Editing a minibinder against plastocyanin

The target is plastocyanin from Haloarculaceae: MYDRRALLRTAGAVVAGSAGLAGCGSDGGDGSDGAAPTETEPDAATPAPVTVDMTDGLKFDPATVTVERGTTVVWETVGSVAHSVTAYADAIPEDAEYFASGDFDGESAARSGYPDGSVGPDETFAHTFAVAGEYEYFCVPHESGMKGAVVVE

The starting minibinder is: SNKMNEDDKKLFEKLFEKFKPKLVERAKKEGLSDEEIEEAIKMLRYDIMWQIRAKKKKQGGDGPISEKSIEEMVKEIEKFIDRIIKAVKD

In silico complex, binder last:
Amino acid sequence: MYDRRALLRTAGAVVAGSAGLAGCGSDGGDGSDGAAPTETEPDAATPAPVTVDMTDGLKFDPATVTVERGTTVVWETVGSVAHSVTAYADAIPEDAEYFASGDFDGESAARSGYPDGSVGPDETFAHTFAVAGEYEYFCVPHESGMKGAVVVE
Amino acid sequence: SNKMNEDDKKLFEKLFEKFKPKLVERAKKEGLSDEEIEEAIKMLRYDIMWQIRAKKKKQGGDGPISEKSIEEMVKEIEKFIDRIIKAVKD
Repeated sequence: MYDRRALLRTAGAVVAGSAGLAGCGSDGGDGSDGAAPTETEPDAATPAPVTVDMTDGLKFDPATVTVERGTTVVWETVGSVAHSVTAYADAIPEDAEYFASGDFDGESAARSGYPDGSVGPDETFAHTFAVAGEYEYFCVPHESGMKGAVVVE
Repeated sequence: SNKMNEDDKKLFEKLFEKFKPKLVERAKKEGLSDEEIEEAIKMLRYDIMWQIRAKKKKQGGDGPISEKSIEEMVKEIEKFIDRIIKAVKD
């Protein structure tokens, strides 16, 4: 009877194939690991991303999220209507980075550039929040009823 | 820059002229104010612009948007009118 754990570990090893992609490391079983490729995991101190849906009801869902510094917020269009994410330039912390889908560097450019910066069906926009404070934003085409906030602590 | 060509501008104008009166009539029946109607008209303009760009992108060239794609846009714009009236009315 073979050991099921050994089978799982063997099945999980890149077979020999690790020789390719794993590129060969020459893992030379020497108790050292300096030759192993450095696996690039995200820094363990990085907060998990938070998702905000942009809906056919013309809303950000949730409308407000509270996150810690360093959090990436990901906006996704989950229906068939396109949206955008545009910060109010006078409603973010003074030392914060401006954000808008389409990577505009100001509110006026984001407003006048639409449909540049649109986030279409199943597309996403992401921003990482480094500065504590309250950030208010809106969707350019749907501003009258489509506003949201990120609170960064 | 991804500007609309002259055929696309003509299509935009045709679609806007077709749908603006329908939007305004329905918005008035639903009791929207003049200000709310102006906001709904802005939303309609943005949606038509986006629809044209999306079909040109899917098509992959500068040729005129196909009749089939225009029929699809018309159906999507009709659905969009229902959505914007609900959203603006609250």

Every structure and every change in binding described here is computed, not measured.

What happens with binder edits Y to L at position 46, in helix 2, and R to H at position 83, in helix 3?

Prediction: A large loss, with no reliable bound structure. The binder's Y46 originally rests against target Y114, V140 and P141, while its R83 forms a salt bridge with target D56 and a hydrogen bond with S80. The shorter replacements may not reach these partners. The starting design remains the running best.

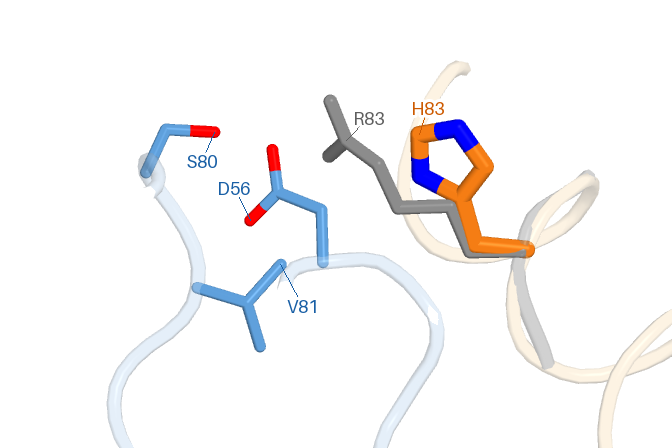
R to H at position 83, overlaid on the earlier pose near target D56, S80 and V81, with the old side chain gray, the new orange and target residues blue. Only one of the repeated predictions is pictured each time, with dashes for its possible hydrogen bonds; the text follows the consensus of the predictions, so the two can differ.

What about E to G at position 39, Y to W at 46, W to V at 50 and A to L at 87?

Prediction: The loss is large, and the mutant cannot be placed with confidence. Valine probably covers little of the patch that binder W50 occupies at target A82, P115 and P121. Glycine gives up the side chain that bonds to target S144 and may loosen helix 2.

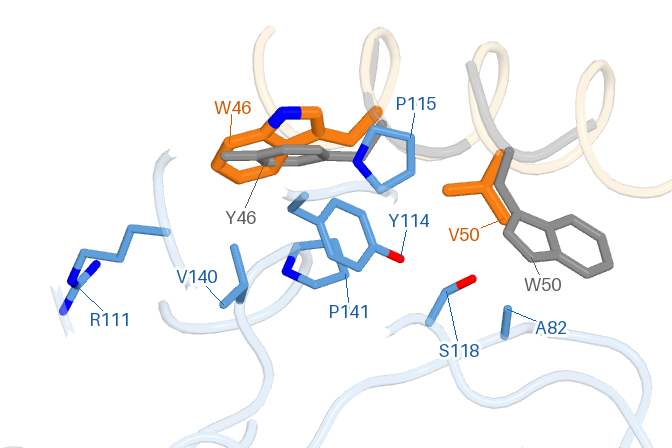
W to V at position 50 and Y to W at 46, near target A82, Y114, P115 and P141.

How does a mutant fare with Y to F at position 46 and, in helix 3, E to Y at 76, R to Y at 83 and I to W at 84?

Prediction: It suffers a large loss, and its placement is uncertain. Tyrosine cannot keep the salt bridge to target D56, and tryptophan may crowd the spot where binder I84 only grazes target L58.

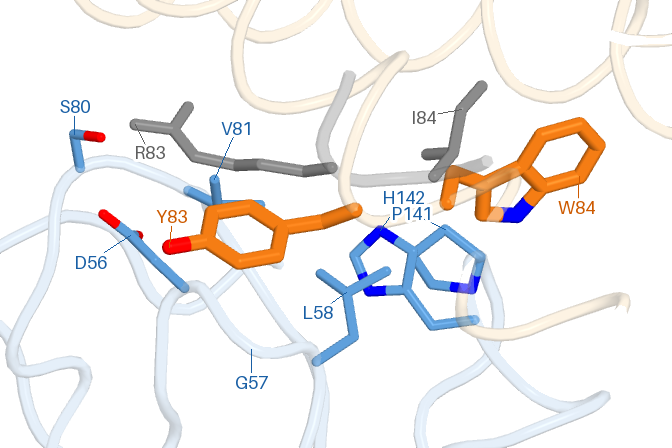
R to Y at position 83 and I to W at 84, near target D56, L58 and V81.

What comes of Y to K at position 46, R to K at 53, E to K at 76 and F to N at 80?

Prediction: Another large loss, without a dependable complex. The binder gives up the ring of Y46 and that of F80, which lies against target V81. Polar replacements plausibly suit these largely nonpolar surfaces poorly.

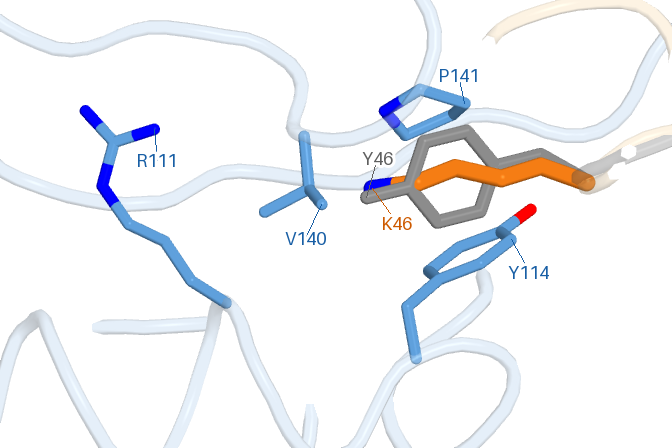
Y to K at position 46, overlaid on the earlier pose near target R111, Y114, V140 and P141.

What do R to W at position 53, in helix 2, and R to L at position 83 do?

Prediction: They bring a gain. Binder W53 keeps the contact with target P115 and exchanges a salt bridge to D116 for packing and a hydrogen bond. Binder L83 still touches target D56 but loses the salt bridge, the bond to S80 and the contact with V81. The broad indole ring may more than repay the lost charge pairs, which are often worth little in water, though neither edit is tested alone. Both enter the running best.

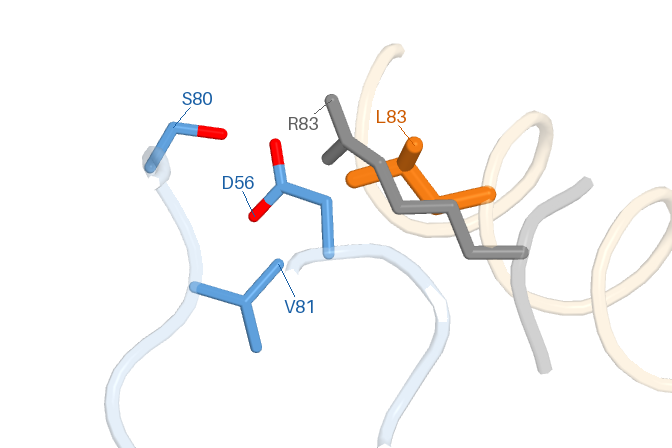
R to L at position 83, beside target D56, S80 and V81.

What follows from K to N at position 3, W to Y at 50, K to A at 58 and E to M at 76?

Prediction: Essentially no change, so none is kept. Binder Y50 sits against target A82 and S118, dropping tryptophan's contacts with P115 and P121 and its hydrogen bond to S118. Binder W53 now reaches that serine too, perhaps compensating. The new methionine brushes target S80, and binder positions 3 and 58 make no lasting contact.

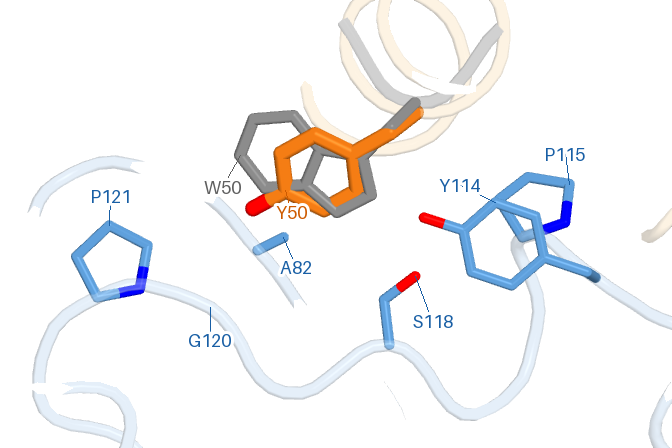
W to Y at position 50, near target A82, P115, S118 and P121.

How about Y to N at position 46 with A to R at position 87, in helix 3?

Prediction: A large loss, despite new contacts. Binder R87 extends from target L58 to G57 and bonds to the backbone of D56. Binder N46 makes a backbone hydrogen bond with target Y114 but no longer reaches V140. Binder W50 also loses its bond to target S118. Added polar contacts apparently fail to make up for what is lost.

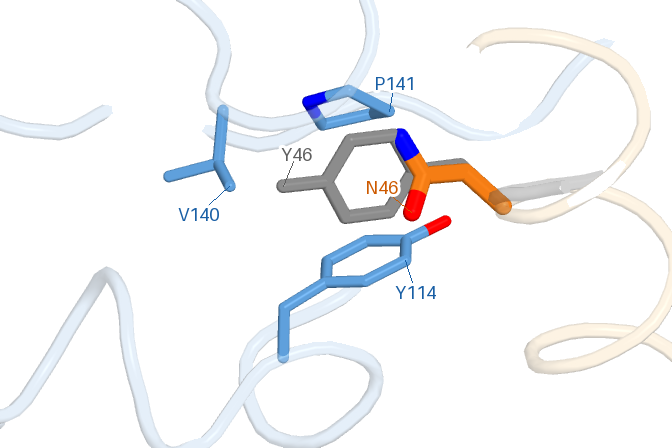
Y to N at position 46, beside target Y114, V140 and P141.

And Y to H at position 46 with L to Q at position 83?

Prediction: Here too the loss is large. Binder Q83 touches target D56 as leucine does. Binder H46 keeps target Y114 and P141 but misses V140, and binder W50 again loses its hydrogen bond. Together with the asparagine mutant, this suggests that position 46 needs to span the whole patch.

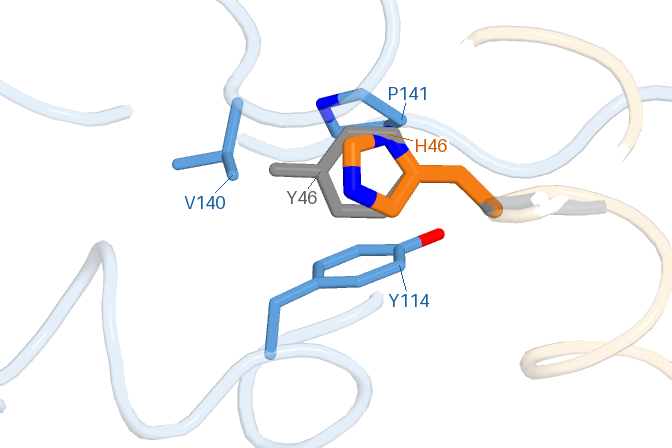
Y to H at position 46, beside target Y114, V140 and P141.

What if helix 2 takes E to F at position 39, M to L at 43, Y to K at 46 and M to I at 49?

Prediction: A large loss follows, with no trustworthy binding arrangement. Besides its tyrosine, the binder loses the flexible methionines that meet target H142 and P115. Branched side chains may adapt less easily there.

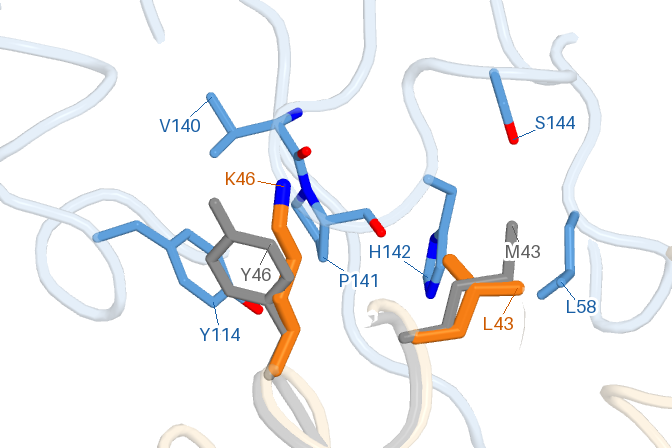
Y to K at position 46 and M to L at 43, overlaid on the earlier pose near target Y114, P141 and H142.

What is the effect of E to D at position 39 and E to P at position 67?

Prediction: Binding holds about level, and the running best stands. The shorter binder D39 only skims target S144, suggesting that close packing here matters little. Position 67, in helix 3, has no steady target partner before or after.

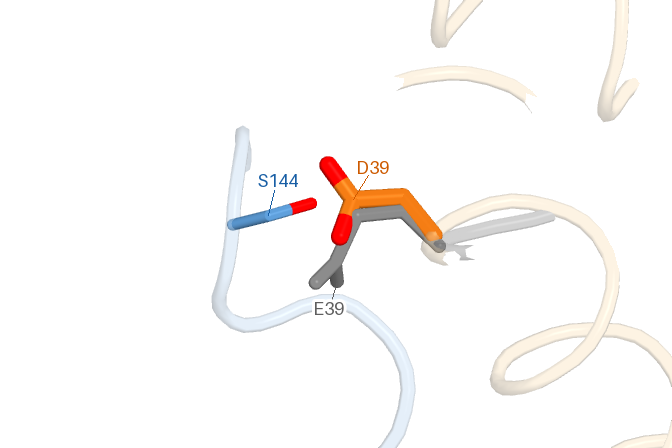
E to D at position 39, beside target S144.

Where do S to P at position 1, in the binder's opening loop, and L to K at position 83 lead?

Prediction: To a near tie, with neither edit retained. Binder K83 restores the salt bridge to target D56 and the hydrogen bond to S80, while position 1 still only grazes the target. The cost of stripping water from these polar groups may cancel the benefit of pairing them.

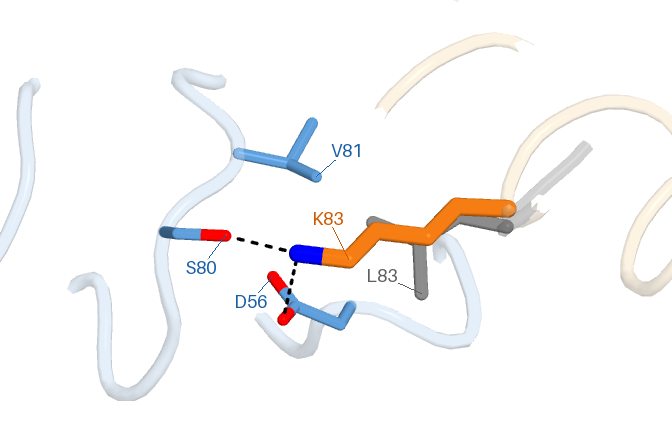
L to K at position 83, beside target D56, S80 and V81.

What results from E to H at position 39, M to V at 49, L to I at 83 and A to K at 87?

Prediction: This mutant shows a large loss. The edited positions keep their partners, and binder I83 adds target L58, but binder K87 lands near the like charge of target K59. The binder shifts, and its W50 loses target P115 and the bond to S118. Repulsion is one possible cause, and valine's poor fit to a helix is another.

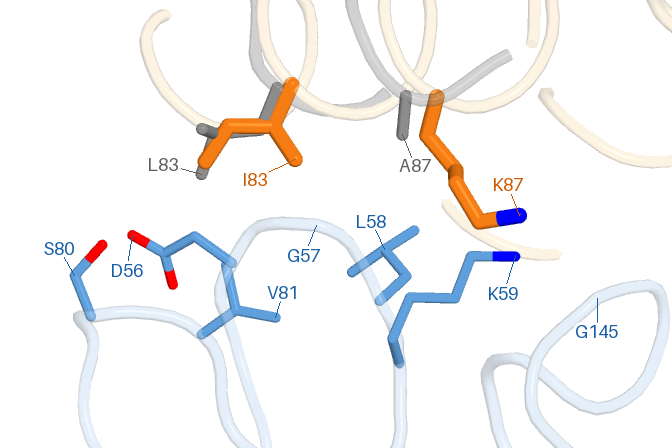
A to K at position 87 and L to I at 83, near target D56, L58 and K59.

How does the binder respond to S to D at position 1, M to P at 43, M to T at 49 and W to F at 50?

Prediction: With a large loss. Binder P43 and T49 still meet target H142 and P115, respectively, while position 1 loses its faint contacts. Binder F50 touches target A82 and S118, as the tolerated tyrosine does, so contacts explain little. Proline, which lacks a backbone amide hydrogen, may disrupt helix 2.

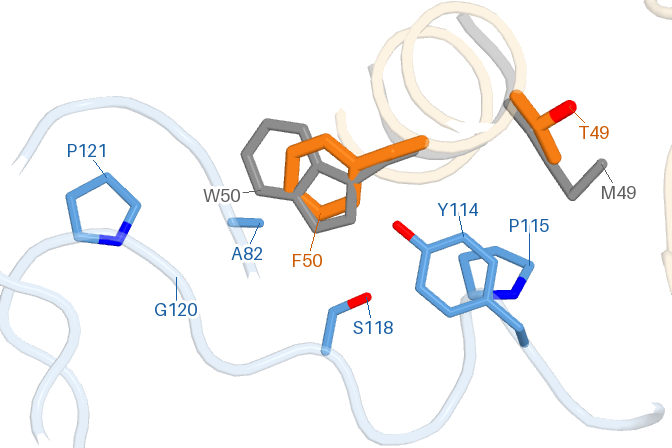
W to F at position 50 and M to T at 49, near target A82, P115 and S118.

What about W to L at position 50, W to N at 53, L to N at 83 and A to N at 87?

Prediction: The loss is large, and no convincing complex emerges. Removing both tryptophans probably uncovers the surface around target P115, while the helix 3 asparagines offer less nonpolar surface to target D56 and L58.

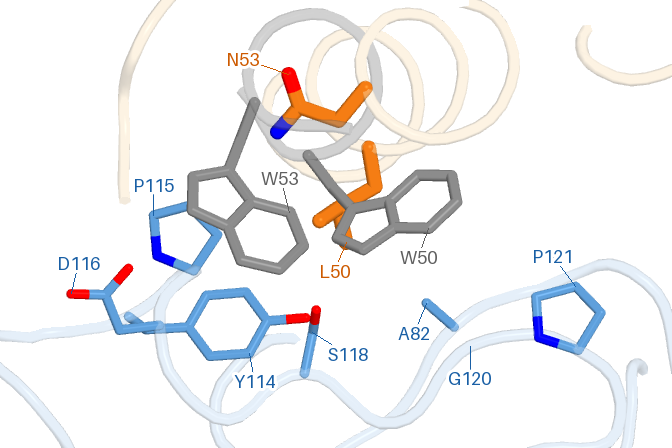
W to L at position 50 and W to N at 53, near target A82, P115, D116 and S118.

What happens with W to Y at position 50 and, in helix 3, E to A at 71, I to A at 84 and V to L at 88?

Prediction: A gain, making this mutant the running best. As before, binder Y50 trades tryptophan's wider contacts for packing against target A82 and S118, and binder W53 picks up that serine. Binder A84 now brushes target L58, while positions 71 and 88 still lack steady contacts. Since the earlier Y50 mutant only ties, the helix 3 edits may help, perhaps through helix stability or internal packing, but the contacts do not settle this.

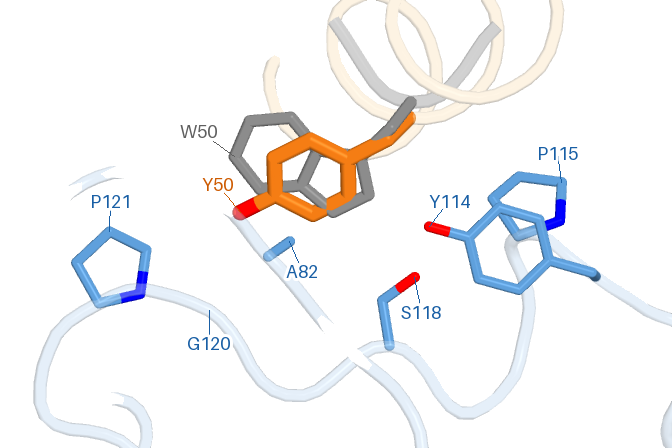
W to Y at position 50, beside target A82, P115, S118 and P121.

That mutant is the best overall, with a confidently modelled interface and a large predicted gain over the start: SNKMNEDDKKLFEKLFEKFKPKLVERAKKEGLSDEEIEEAIKMLRYDIMYQIWAKKKKQGGDGPISEKSIAEMVKEIEKFIDLAIKALKD

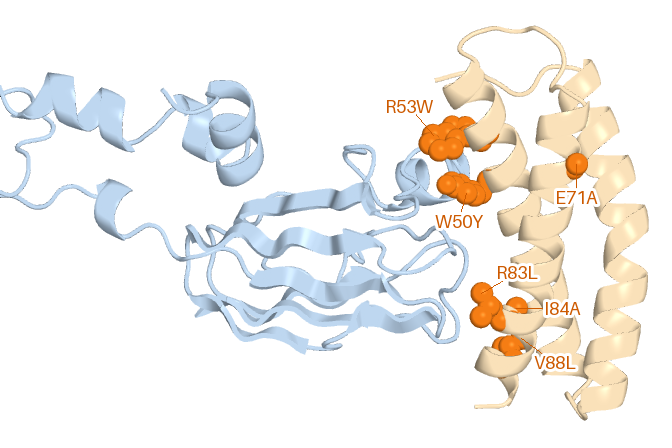
The final complex, with the target pale blue, the binder pale orange and side chains that differ from the start as orange spheres.

For this target, the predictions favor an aromatic face on binder helix 2. Y46 spans target Y114, V140 and P141, and every mutant replacing it shows a large predicted loss, though always alongside other edits. Position 50 accepts tryptophan or tyrosine near target A82 and S118, and tryptophan at 53 covers target P115, D116 and S118. Flexible methionines complete the face, with 43 against target L58 and H142 and 49 against P115. Either acidic residue serves at 39, beside target S144.

On helix 3, the favored design sets K79 against target S80, F80 against target V81, and a small A87 against target L58, with alanine also at 84. Leucine and lysine do about equally well at 83, so a salt bridge to target D56 appears optional. The predictions argue against stripping the aromatic rings and, more tentatively, against proline within helix 2 or a positive charge at binder position 87, near target K59.